A protein surface that mixes exposed aromatic and aliphatic side chains with charged groups and open loop backbone poses a double problem: a binder must cover the nonpolar patches while satisfying the polar groups it buries beside them. The strands and loops of a YwqK family antitoxin from Burkholderiales presented such a surface to an antibody Fv. All structures and binding effects described here were computed and would need to be confirmed by experiment.

Target sequence: MNGKRHREDGPAVEWADGKNKEWYLNGKRHREDGPAVEWSDGTKSWYLNGQLHREDGPAIEGADGSKSWYLNGKLHCEDGPAIECADGTKVWYLNGQELF

Starting Fv: VH: DVQLQESGPSLVKPSQTLSLTCSVTGDSVTSNSWSWIRKFPGNRLEYMGYVAIDGDTDYNPSLKSRISITRDTSKNQYYLDLNSVTTEDTATYYCANSKLDYWGQGTLVTVSA VL: DIVLTQSPATLSVTPGNSVSLSCRASQSLWGYLHWYQQKSHESPRLLIKYADTRESGIPSRFRGRGRGTRFRLSINSVETEDFGMYFCQQDLTQPHTFGGGTKLEIK

Predicted structure:
């Protein structure tokens, strides 16, 4: 159970030494109804077909309160910063291109 | 358990297609996602792309117009085709699974006139 | 593309001493950073996945740590079989990228 499983008809779940819980479909990180990676510290990452992606919120939610927004594997947020660091630092991106 | 072995020519002329085969034993080629990686002179590694379990491919954008990764289930092999090579494509080529925890031995391909 | 910068490029050490190798990322990777060892005439070998989790069969003298943009690989009491190249690799976003490597060599 070393993180090498897949399911042909739905996401497979695996644990990396009890640290991460990961969902895979066709060998790619993938989960439609929640984060595709859940870290033991509470950090969460959303993936579809191996790409960071979430339309209704940040695609990475850090346990420390930091957040990152991705669409289709690229940093992107039209309504605000695409990166919010725990120290308050903010960075803006559209379609993978840093603004400002 | 799972073993990967690269094969193909060691010398390719510029403008030709570099074609390599990876033979998979200990697993079915359709039961995993499989990738190609290359190491240039000077030790720089580049992830080239992969073919997923369902047959979809995902390629490094720097190679997207030139690269094709395919597989043959009857031979339990997958392949790299890299079109229009130049001397800059000289490297050691590795096959590996997509998580990069099983690697072949690597095969040096030199692109030279 | 996410750039991984490894330092130092070469690290000379007497067996028995401890070392620390650095990998710095151009964007936060969170914990999506992996370490590989490659000895002469061998393929790369996964040592550490997800910044700090040793792959099965890797000796406990190898330890990874870090999160975000700064990561380190420590080797306590270097053994003669440890000499070779060490690469960090990220799989947070496509394309997956590698660092330029650190060569660990005998002093």
């Amino acid at each position: 159970m070393n993180g090498k499983r897949h399911r042909e008809d739905g996401p497979a779940v695996e644990w990396a030494d009890g640290k991460n819980k990961e969902w895979y479909l066709n060998g790619k990180r993938h989960r439609e109804d929640g984060p595709a990676v859940e870290w033991s510290d509470g950090t969460k990452s959303w993936y579809l077909n191996g790409q960071l992606h979430r339309e209704d919120g940040p695609a990475i939610e850090g346990a420390d309160g930091s957040k990152s927004w991705y669409l289709n594997g690229k940093l992107h947020c039209e309504d605000g910063p695409a990166i919010e660091c725990a120290d308050g630092t903010k960075v803006w991106y559209l379609n993978g291109q840093e603004l400002f | 358990d799972v073993q990967l072995q690269e094969s193909g020519p060691s010398l390719v002329k510029p403008s030709q297609t570099l074609s390599l085969t990876c033979s998979v034993t200990g697993d079915s080629v359709t039961s995993n996602s499989w990738s190609w990686i290359r190491k240039f002179p000077g030790n720089r590694l580049e992830y080239m792309g992969y073919v997923a379990i369902d047959g979809d491919t995902d390629y490094n954008p720097s190679l997207k117009s030139r690269i094709s990764i395919t597989r043959d289930t009857s031979k339990n092999q997958y392949y790299l085709d890299l079109n229009s090579v130049t001397t800059e494509d000289t490297a050691t080529y590795y096959c590996a699974n997509s998580k990069l925890d099983y690697w072949g031995q690597g095969t040096l391909v030199t692109v030279s006139a | 593309d996410i750039v991984l910068t490894q330092s130092p490029a070469t690290l000379s050490v007497t067996p028995g001493n401890s070392v620390s190798l650095s990998c710095r990322a151009s964007q936060s990777l969170w914990g999506y950073l992996h370490w590989y060892q490659q000895k002469s005439h061998e393929s790369p070998r996964l040592l550490i996945k997800y910044a700090d989790t040793r792959e099965s069969g890797i000796p406990s003298r190898f330890r990874g740590r870090g999160r975000g943009t700064r990561f380190r690989l420590s080797i306590n009491s270097v053994e003669t079989e440890d000499f070779g190249m060490y690469f960090c690799q990220q799989d947070l976003t496509q394309p997956h990228t590698f660092g330029g490597g650190t060569k660990l060599e005998i002093k």

Residues were numbered sequentially along each chain, not by an antibody convention. The starting Fv served as the current lead until a candidate displaced it.

The first candidate changed light-chain Tyr50 to Trp and Leu92 to Thr. Tyr50 had hydrogen-bonded to target Glu22 and Arg29, and Leu92 had rested against target Leu52. With both applied, predicted binding was reduced. Trp50 still lay against target Ala16 and Trp39 but lacked the hydrogen bonds, and Thr92 no longer reached Leu52. Either loss could have been responsible.

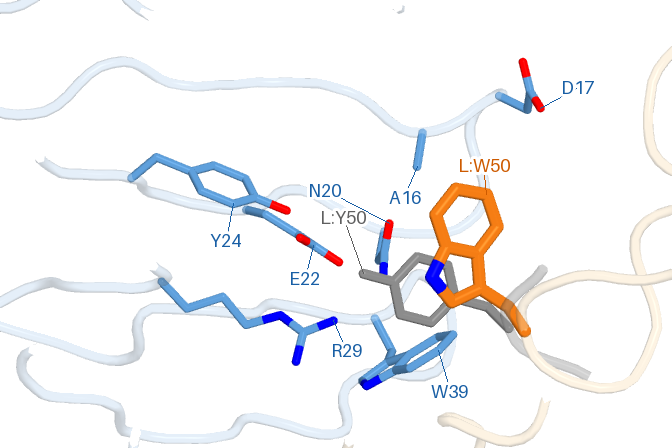
Light-chain Tyr50 to Trp near target Glu22, Arg29 and Trp39, with the old side chain gray, the new one orange and target residues blue. In every panel, a dashed line is a polar contact in that particular model; the description keeps to bonds found in a majority of the models.

Light-chain Thr93, which leaned on target Tyr70, was next changed to Lys. All told, this variant was predicted to bind more weakly. It could not be placed reliably, leaving the cause uncertain, although a long, charged side chain may have suited the aromatic neighbor poorly.

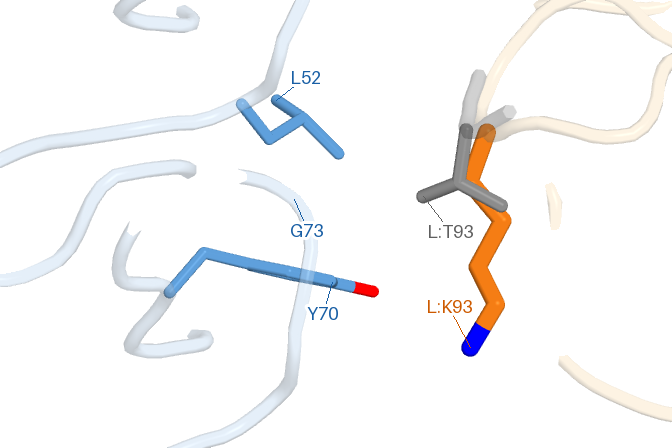
Light-chain Thr93 to Lys near target Leu52, Tyr70 and Gly73.

Another candidate changed light-chain Tyr32 to Ile, removing a ring that lay against target Arg29, Val37 and Trp39 and a hydroxyl bonded to target Ser45. Of the two designs, the better predicted binder was the current lead. The variant had no dependable binding geometry, but Ile plausibly lacked both the reach and the polar tip of Tyr.

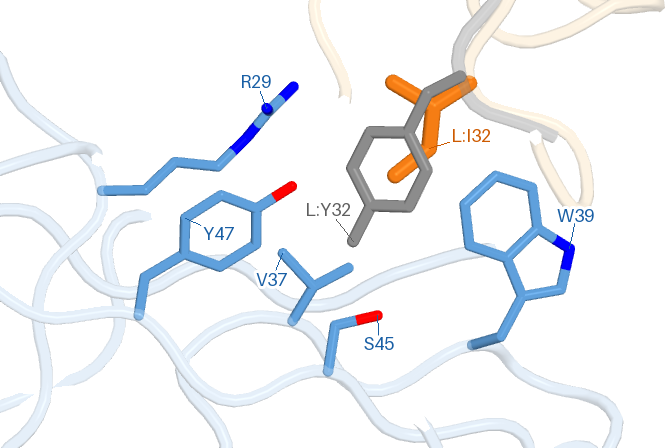
Light-chain Tyr32 to Ile near target Arg29, Val37, Trp39 and Ser45.

Light-chain Tyr32 to Arg was then combined with Asp52 to Tyr and Thr93 to Glu in the same chain. Besides the contacts just described, this removed a salt bridge from Asp52 to target Lys19. Binding was expected to weaken greatly. No trustworthy arrangement emerged, so repulsion between the new Arg and target Arg29 remained only one possible cause.

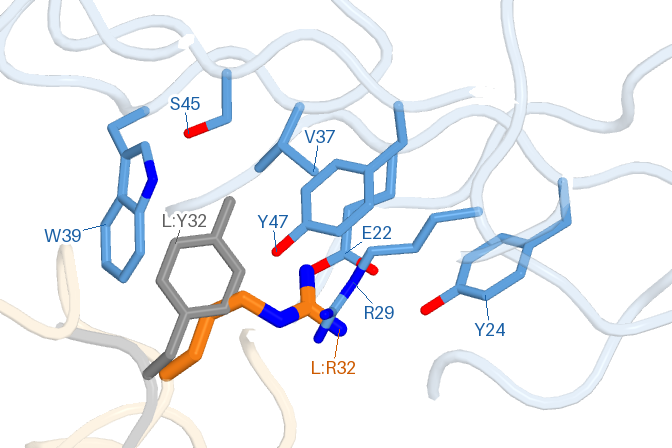
Light-chain Tyr32 to Arg, overlaid on the earlier design's pose, near target Glu22, Arg29 and Trp39.

The next candidate changed heavy-chain Asn32 to Asp and Ile53 to Ser, and light-chain Trp30 to Tyr. Asn32 had lacked a steady partner, Ile53 had touched target Asn26, and Trp30 had covered target Ile60, Gly62 and Ser66. Computationally, it bound favorably compared with the current lead and replaced it. Asp32 paired with target Arg5, Ser53 hydrogen-bonded to the backbone and side chain of Asn26, and Tyr30 still covered Ile60 while bonding to target Ser68. Better polar complementarity was the likely reason, though no substitution could be credited alone.

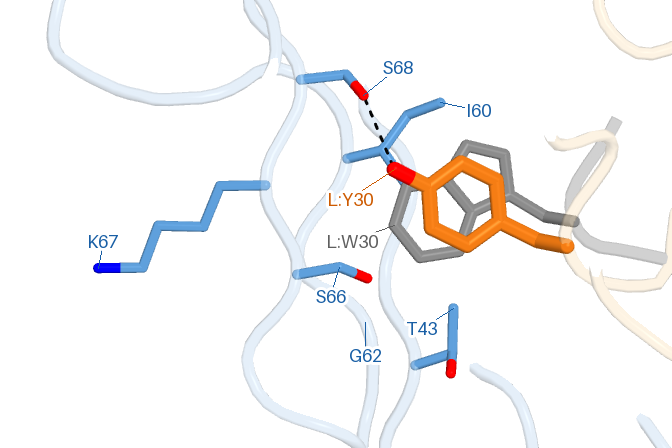
Light-chain Trp30 to Tyr near target Ile60, Gly62, Ser66 and Ser68.

On this background, heavy-chain Ala52 to Tyr and Asp54 to Glu were tested with light-chain Tyr30 to Asn. The old residues had touched target Lys28, Asn26 and the Ile60 patch, respectively. The variant was predicted to bind far less strongly. Although Glu54 formed salt bridges with target Arg7 and Lys28, heavy-chain Ser53 lost its backbone-to-backbone bond with Asn26, and Asn30 missed Ser68. Added bulk may have displaced the heavy-chain loop.

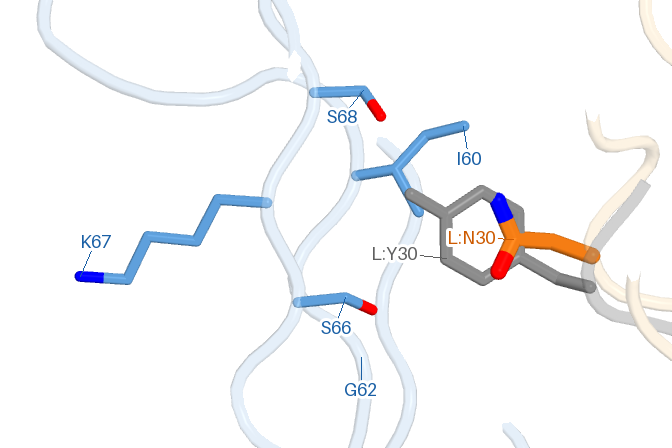
Light-chain Tyr30 to Asn near target Ile60, Gly62 and Ser68.

Heavy-chain Ser33 to Asn and Lys99 to Glu followed, with light-chain Tyr30 returned to Trp. Ser33 had bonded to the backbone of target Asn26 and Gly27, Lys99 had engaged target Glu14 and Tyr24, and Tyr30 had bonded to Ser68. With these applied, modelled binding was sharply reduced. Asn33 only grazed the target loop, Trp30 lacked the Ser68 bond, and Glu99 found no stable partner, perhaps because Glu14 repelled it.

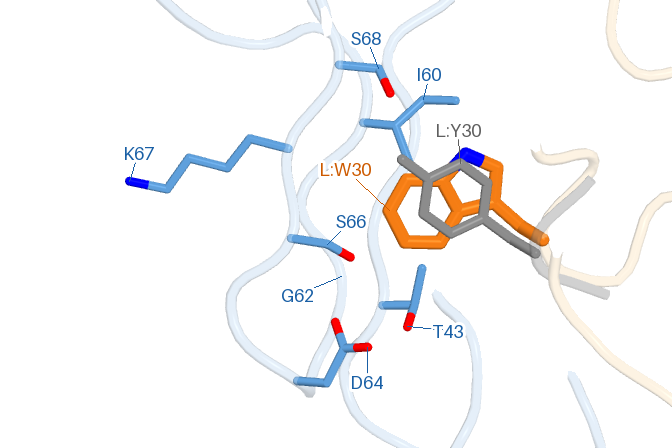
Light-chain Tyr30 to Trp near target Thr43, Ile60, Ser66 and Ser68.

Heavy-chain Ser33 was then changed to Ala, alongside light-chain Leu92 to Met; Leu92 had been touching target Leu52 and Ile60. All told, the variant was predicted to bind more strongly and became the current lead. Ala33 sat against target Gly27 without hydrogen bonding, Met92 kept the backbone bond to target Tyr47, and light-chain Tyr32 gained contact with Tyr47. Since several hydrogen bonds disappeared, the contacts did not readily explain the improvement.

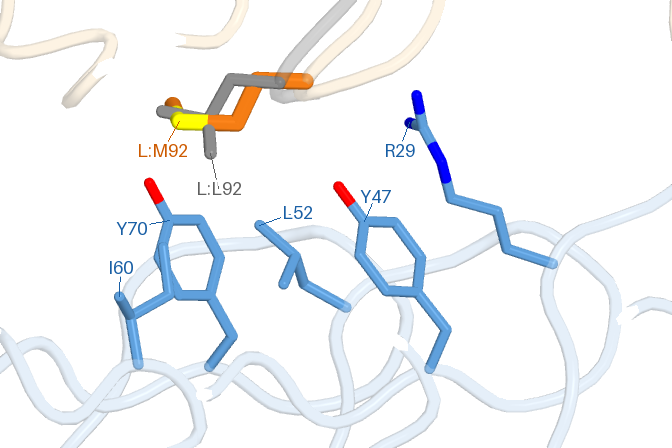
Light-chain Leu92 to Met near target Tyr47, Leu52 and Ile60.

A further candidate changed heavy-chain Asp54 to Tyr, and light-chain Tyr32 to Thr and Asp91 to Glu. Asp54 had bonded to target Asn26, while Tyr32 and Asp91 had both engaged target Arg29. The current lead was by far the better predicted binder. Tyr54 reached target His6 and Glu91 kept the Arg29 salt bridge, but Thr32 scarcely met Arg29 or Trp39. The vacated aromatic site probably contributed.

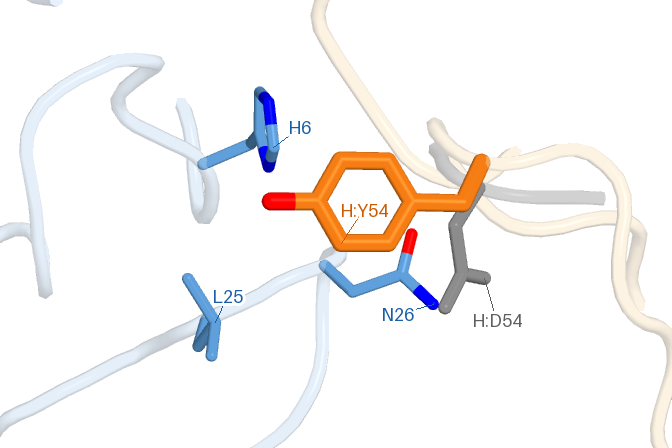
Heavy-chain Asp54 to Tyr near target His6, Leu25 and Asn26.

Heavy-chain Ala52, adjacent to target Lys28, was changed to Glu on its own. Binding was expected to weaken. Glu52 did form a salt bridge with Lys28, but heavy-chain Asp56 lost its own, and Ser53 lost its backbone-to-backbone bond with target Asn26. The larger residue apparently traded one ion pair for another while disturbing the loop.

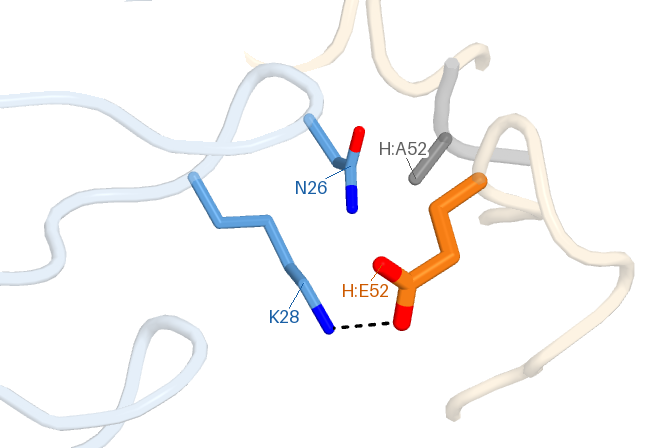
Heavy-chain Ala52 to Glu near target Asn26 and Lys28.

Heavy-chain Ala33 to Asn came next, with light-chain Gly31 to His and Gln94 to Glu. Ala33 had adjoined target Gly27, while Gly31 and Gln94 had merely brushed target Trp39 and Gly50. Computationally, this candidate compared very unfavorably with the current lead. Asn33 bonded to Gly27 and His31 to target Asp41, yet the backbone pairing of heavy-chain Ser53 and the contact of light-chain Tyr32 with Tyr47 vanished. The larger side chains may have shifted the fit.

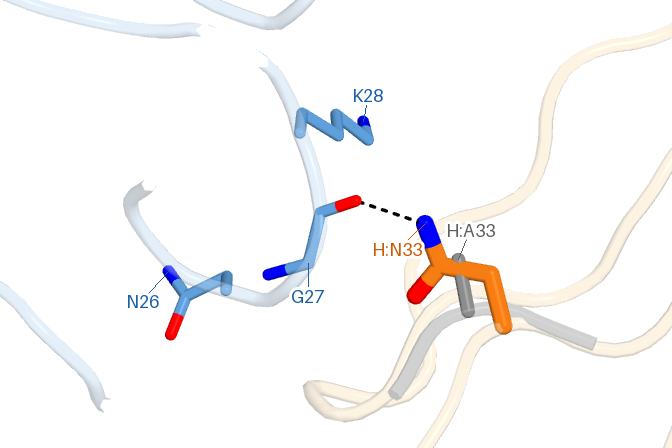
Heavy-chain Ala33 to Asn near target Asn26, Gly27 and Lys28.

Light-chain Met92, whose steady contact was a backbone bond to target Tyr47, was shortened to Ala. The variant was predicted to bind far less strongly than the current lead. That bond survived, but light-chain Tyr30 lost target Ser68 and Tyr32 lost Tyr47, suggesting that a long side chain here helped to position the neighboring rings.

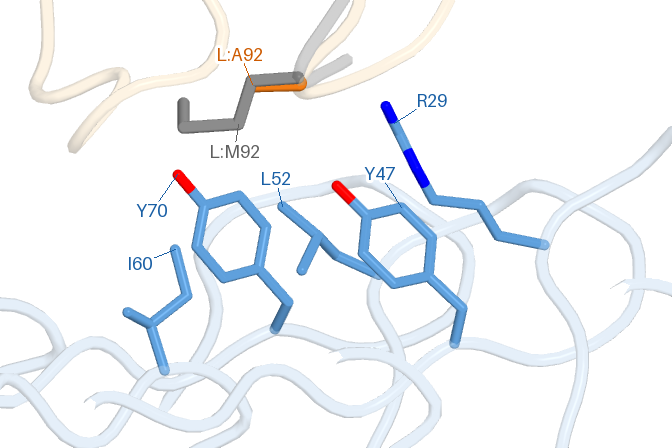
Light-chain Met92 to Ala near target Tyr47, Leu52 and Ile60.

Heavy-chain Ser53 to Asp was combined with light-chain Tyr30 to Val and Tyr50 to Asp. The old residues had hydrogen-bonded, respectively, to target Asn26, to Ser68, and to Glu22 and Arg29. With these applied, predicted binding fell. All those bonds were lost, and although Asp50 bonded to target Asn20, it also placed a negative charge beside Glu22, probably at a cost.

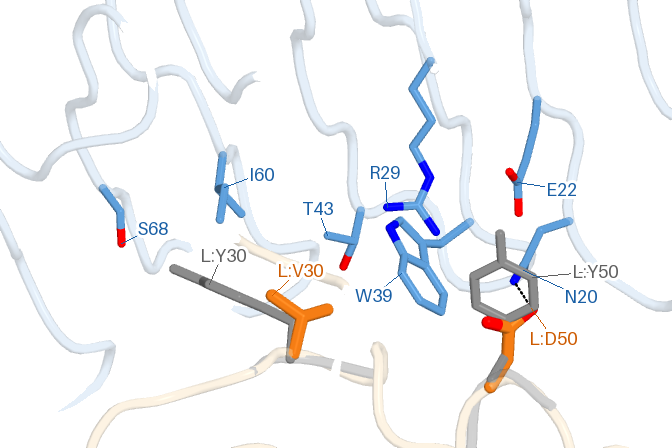
Light-chain Tyr50 to Asp and Tyr30 to Val near target Glu22, Arg29, Trp39, Ile60 and Ser68.

Another combination changed heavy-chain Ser53 to Ala beside target Asn26, light-chain Gly31 to Tyr beside target Trp39, and light-chain Tyr32 to Pro at the site formed by target Arg29, Trp39 and Tyr47. Overall, the variant was modelled to bind more weakly. Ala53 preserved the backbone pairing, and Tyr31 met Trp39 and target Asp41, but Pro32 hardly reached Arg29. A ring at the adjacent position seemingly could not replace Tyr32.

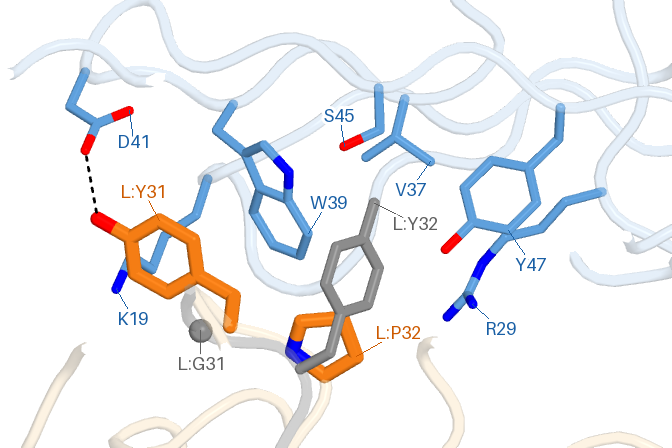
Light-chain Tyr32 to Pro and Gly31 to Tyr near target Arg29, Trp39, Asp41 and Tyr47.

Heavy-chain Ala33, against target Gly27, was returned to Ser, while light-chain Tyr50, bonded to target Glu22 and Arg29, became Met. Of the two designs, the predictions preferred the current lead. Ser33 regained a bond to Gly27, and Met50 lay against target Trp15 and Trp39 without hydrogen bonding. As with the earlier replacements of Tyr50, the missing hydroxyl was a plausible cause.

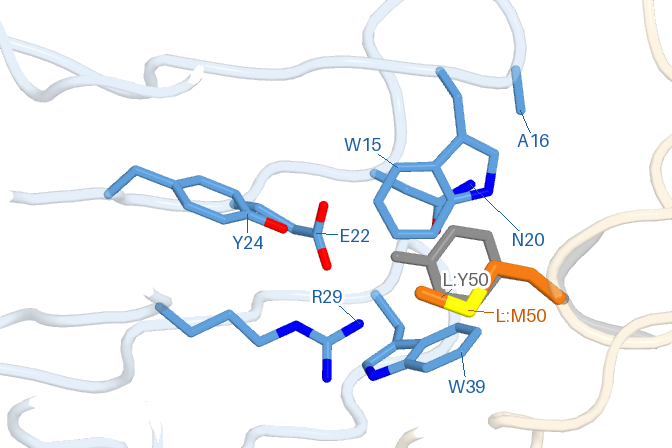
Light-chain Tyr50 to Met near target Trp15, Glu22, Arg29 and Trp39.

Light-chain Gln27, which only skimmed target Tyr70 and Leu75, was changed to Leu. Binding was expected to strengthen, and this candidate became the current lead. Leu27 settled against Leu75, presumably covering that nonpolar side chain better than an amide could. Elsewhere, light-chain Tyr32 gained target Val37, while light-chain Asp52 lost its salt bridge to target Lys19.

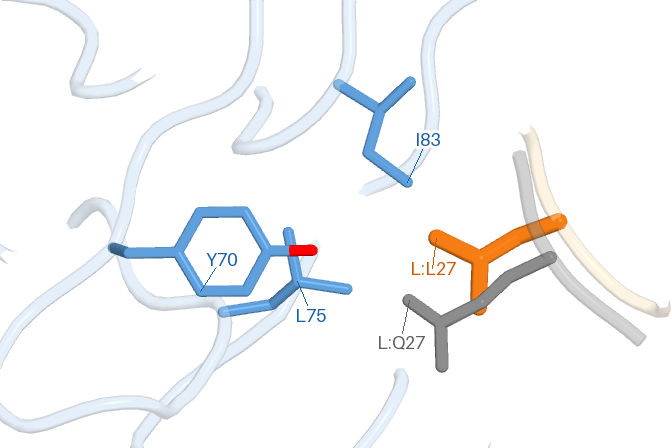
Light-chain Gln27 to Leu near target Tyr70, Leu75 and Ile83.

Heavy-chain Ala52 to Met was then tested with light-chain Tyr30 to Phe and Gly31 to Glu. The old residues had met, respectively, target Lys28, Ile60 and Ser68, and the edge of Trp39. Computationally, the candidate bound much less favorably than the current lead. Glu31 paired with target Lys19, but Met52 left Lys28 and Phe30 moved to Trp39 and Thr43. Without its hydroxyl, the ring may have lost its anchor at Ser68.

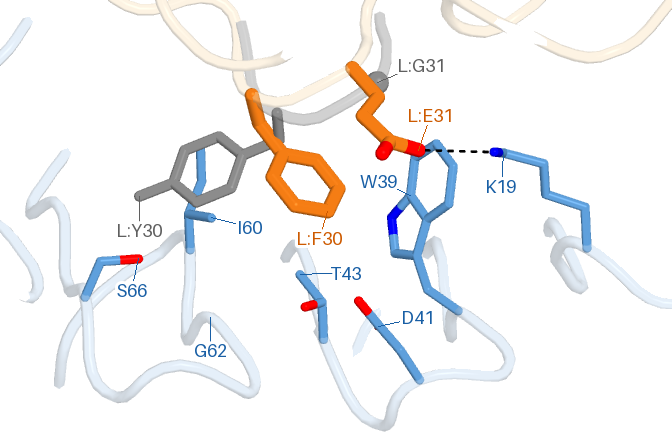
Light-chain Tyr30 to Phe and Gly31 to Glu near target Lys19, Trp39, Thr43 and Ile60.

The best design overall therefore carried heavy-chain Asp32, Ala33 and Ser53 with light-chain Leu27, Tyr30 and Met92. It was predicted to bind far better than the starting Fv, through a confidently modelled interface.

Final Fv: VH: DVQLQESGPSLVKPSQTLSLTCSVTGDSVTSDAWSWIRKFPGNRLEYMGYVASDGDTDYNPSLKSRISITRDTSKNQYYLDLNSVTTEDTATYYCANSKLDYWGQGTLVTVSA VL: DIVLTQSPATLSVTPGNSVSLSCRASLSLYGYLHWYQQKSHESPRLLIKYADTRESGIPSRFRGRGRGTRFRLSINSVETEDFGMYFCQQDMTQPHTFGGGTKLEIK

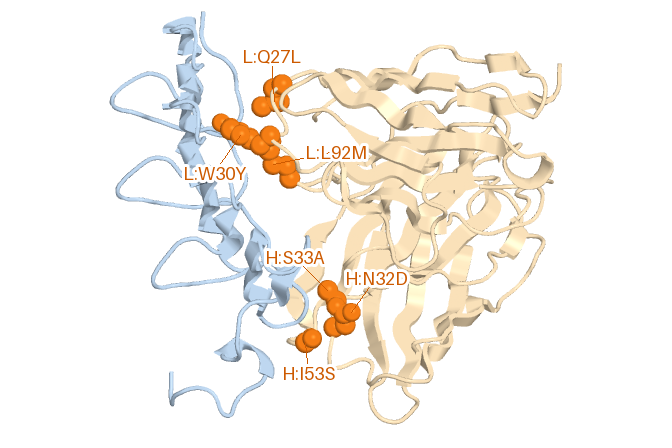
The whole final complex, with the target pale blue, the binder pale orange and side chains that differ from the start as orange spheres.

The predictions favored light-chain tyrosines that combined a ring with a hydrogen-bonding tip: Tyr32 against target Arg29, Trp39 and Ser45, Tyr50 against Trp39, Glu22 and Arg29, and Tyr30 against Ile60 and Ser68. Only Tyr32 among these was tested by a substitution on its own. Around them, the favored light chain offered Asp91 to Arg29, a long nonpolar residue at 92 near Tyr47 and Ile60, Thr93 to Tyr70, and Leu27 to Leu75. In the heavy chain, the predictions favored small residues at 33, 52 and 53 along the target loop from Asn26 to Lys28, with Asp56 pairing with Lys28 and Lys99 resting on Tyr24. They disfavored replacing the light-chain tyrosines, truncating light-chain position 92, charging light-chain position 93, and adding bulk beside that target loop, even when doing so created a new salt bridge.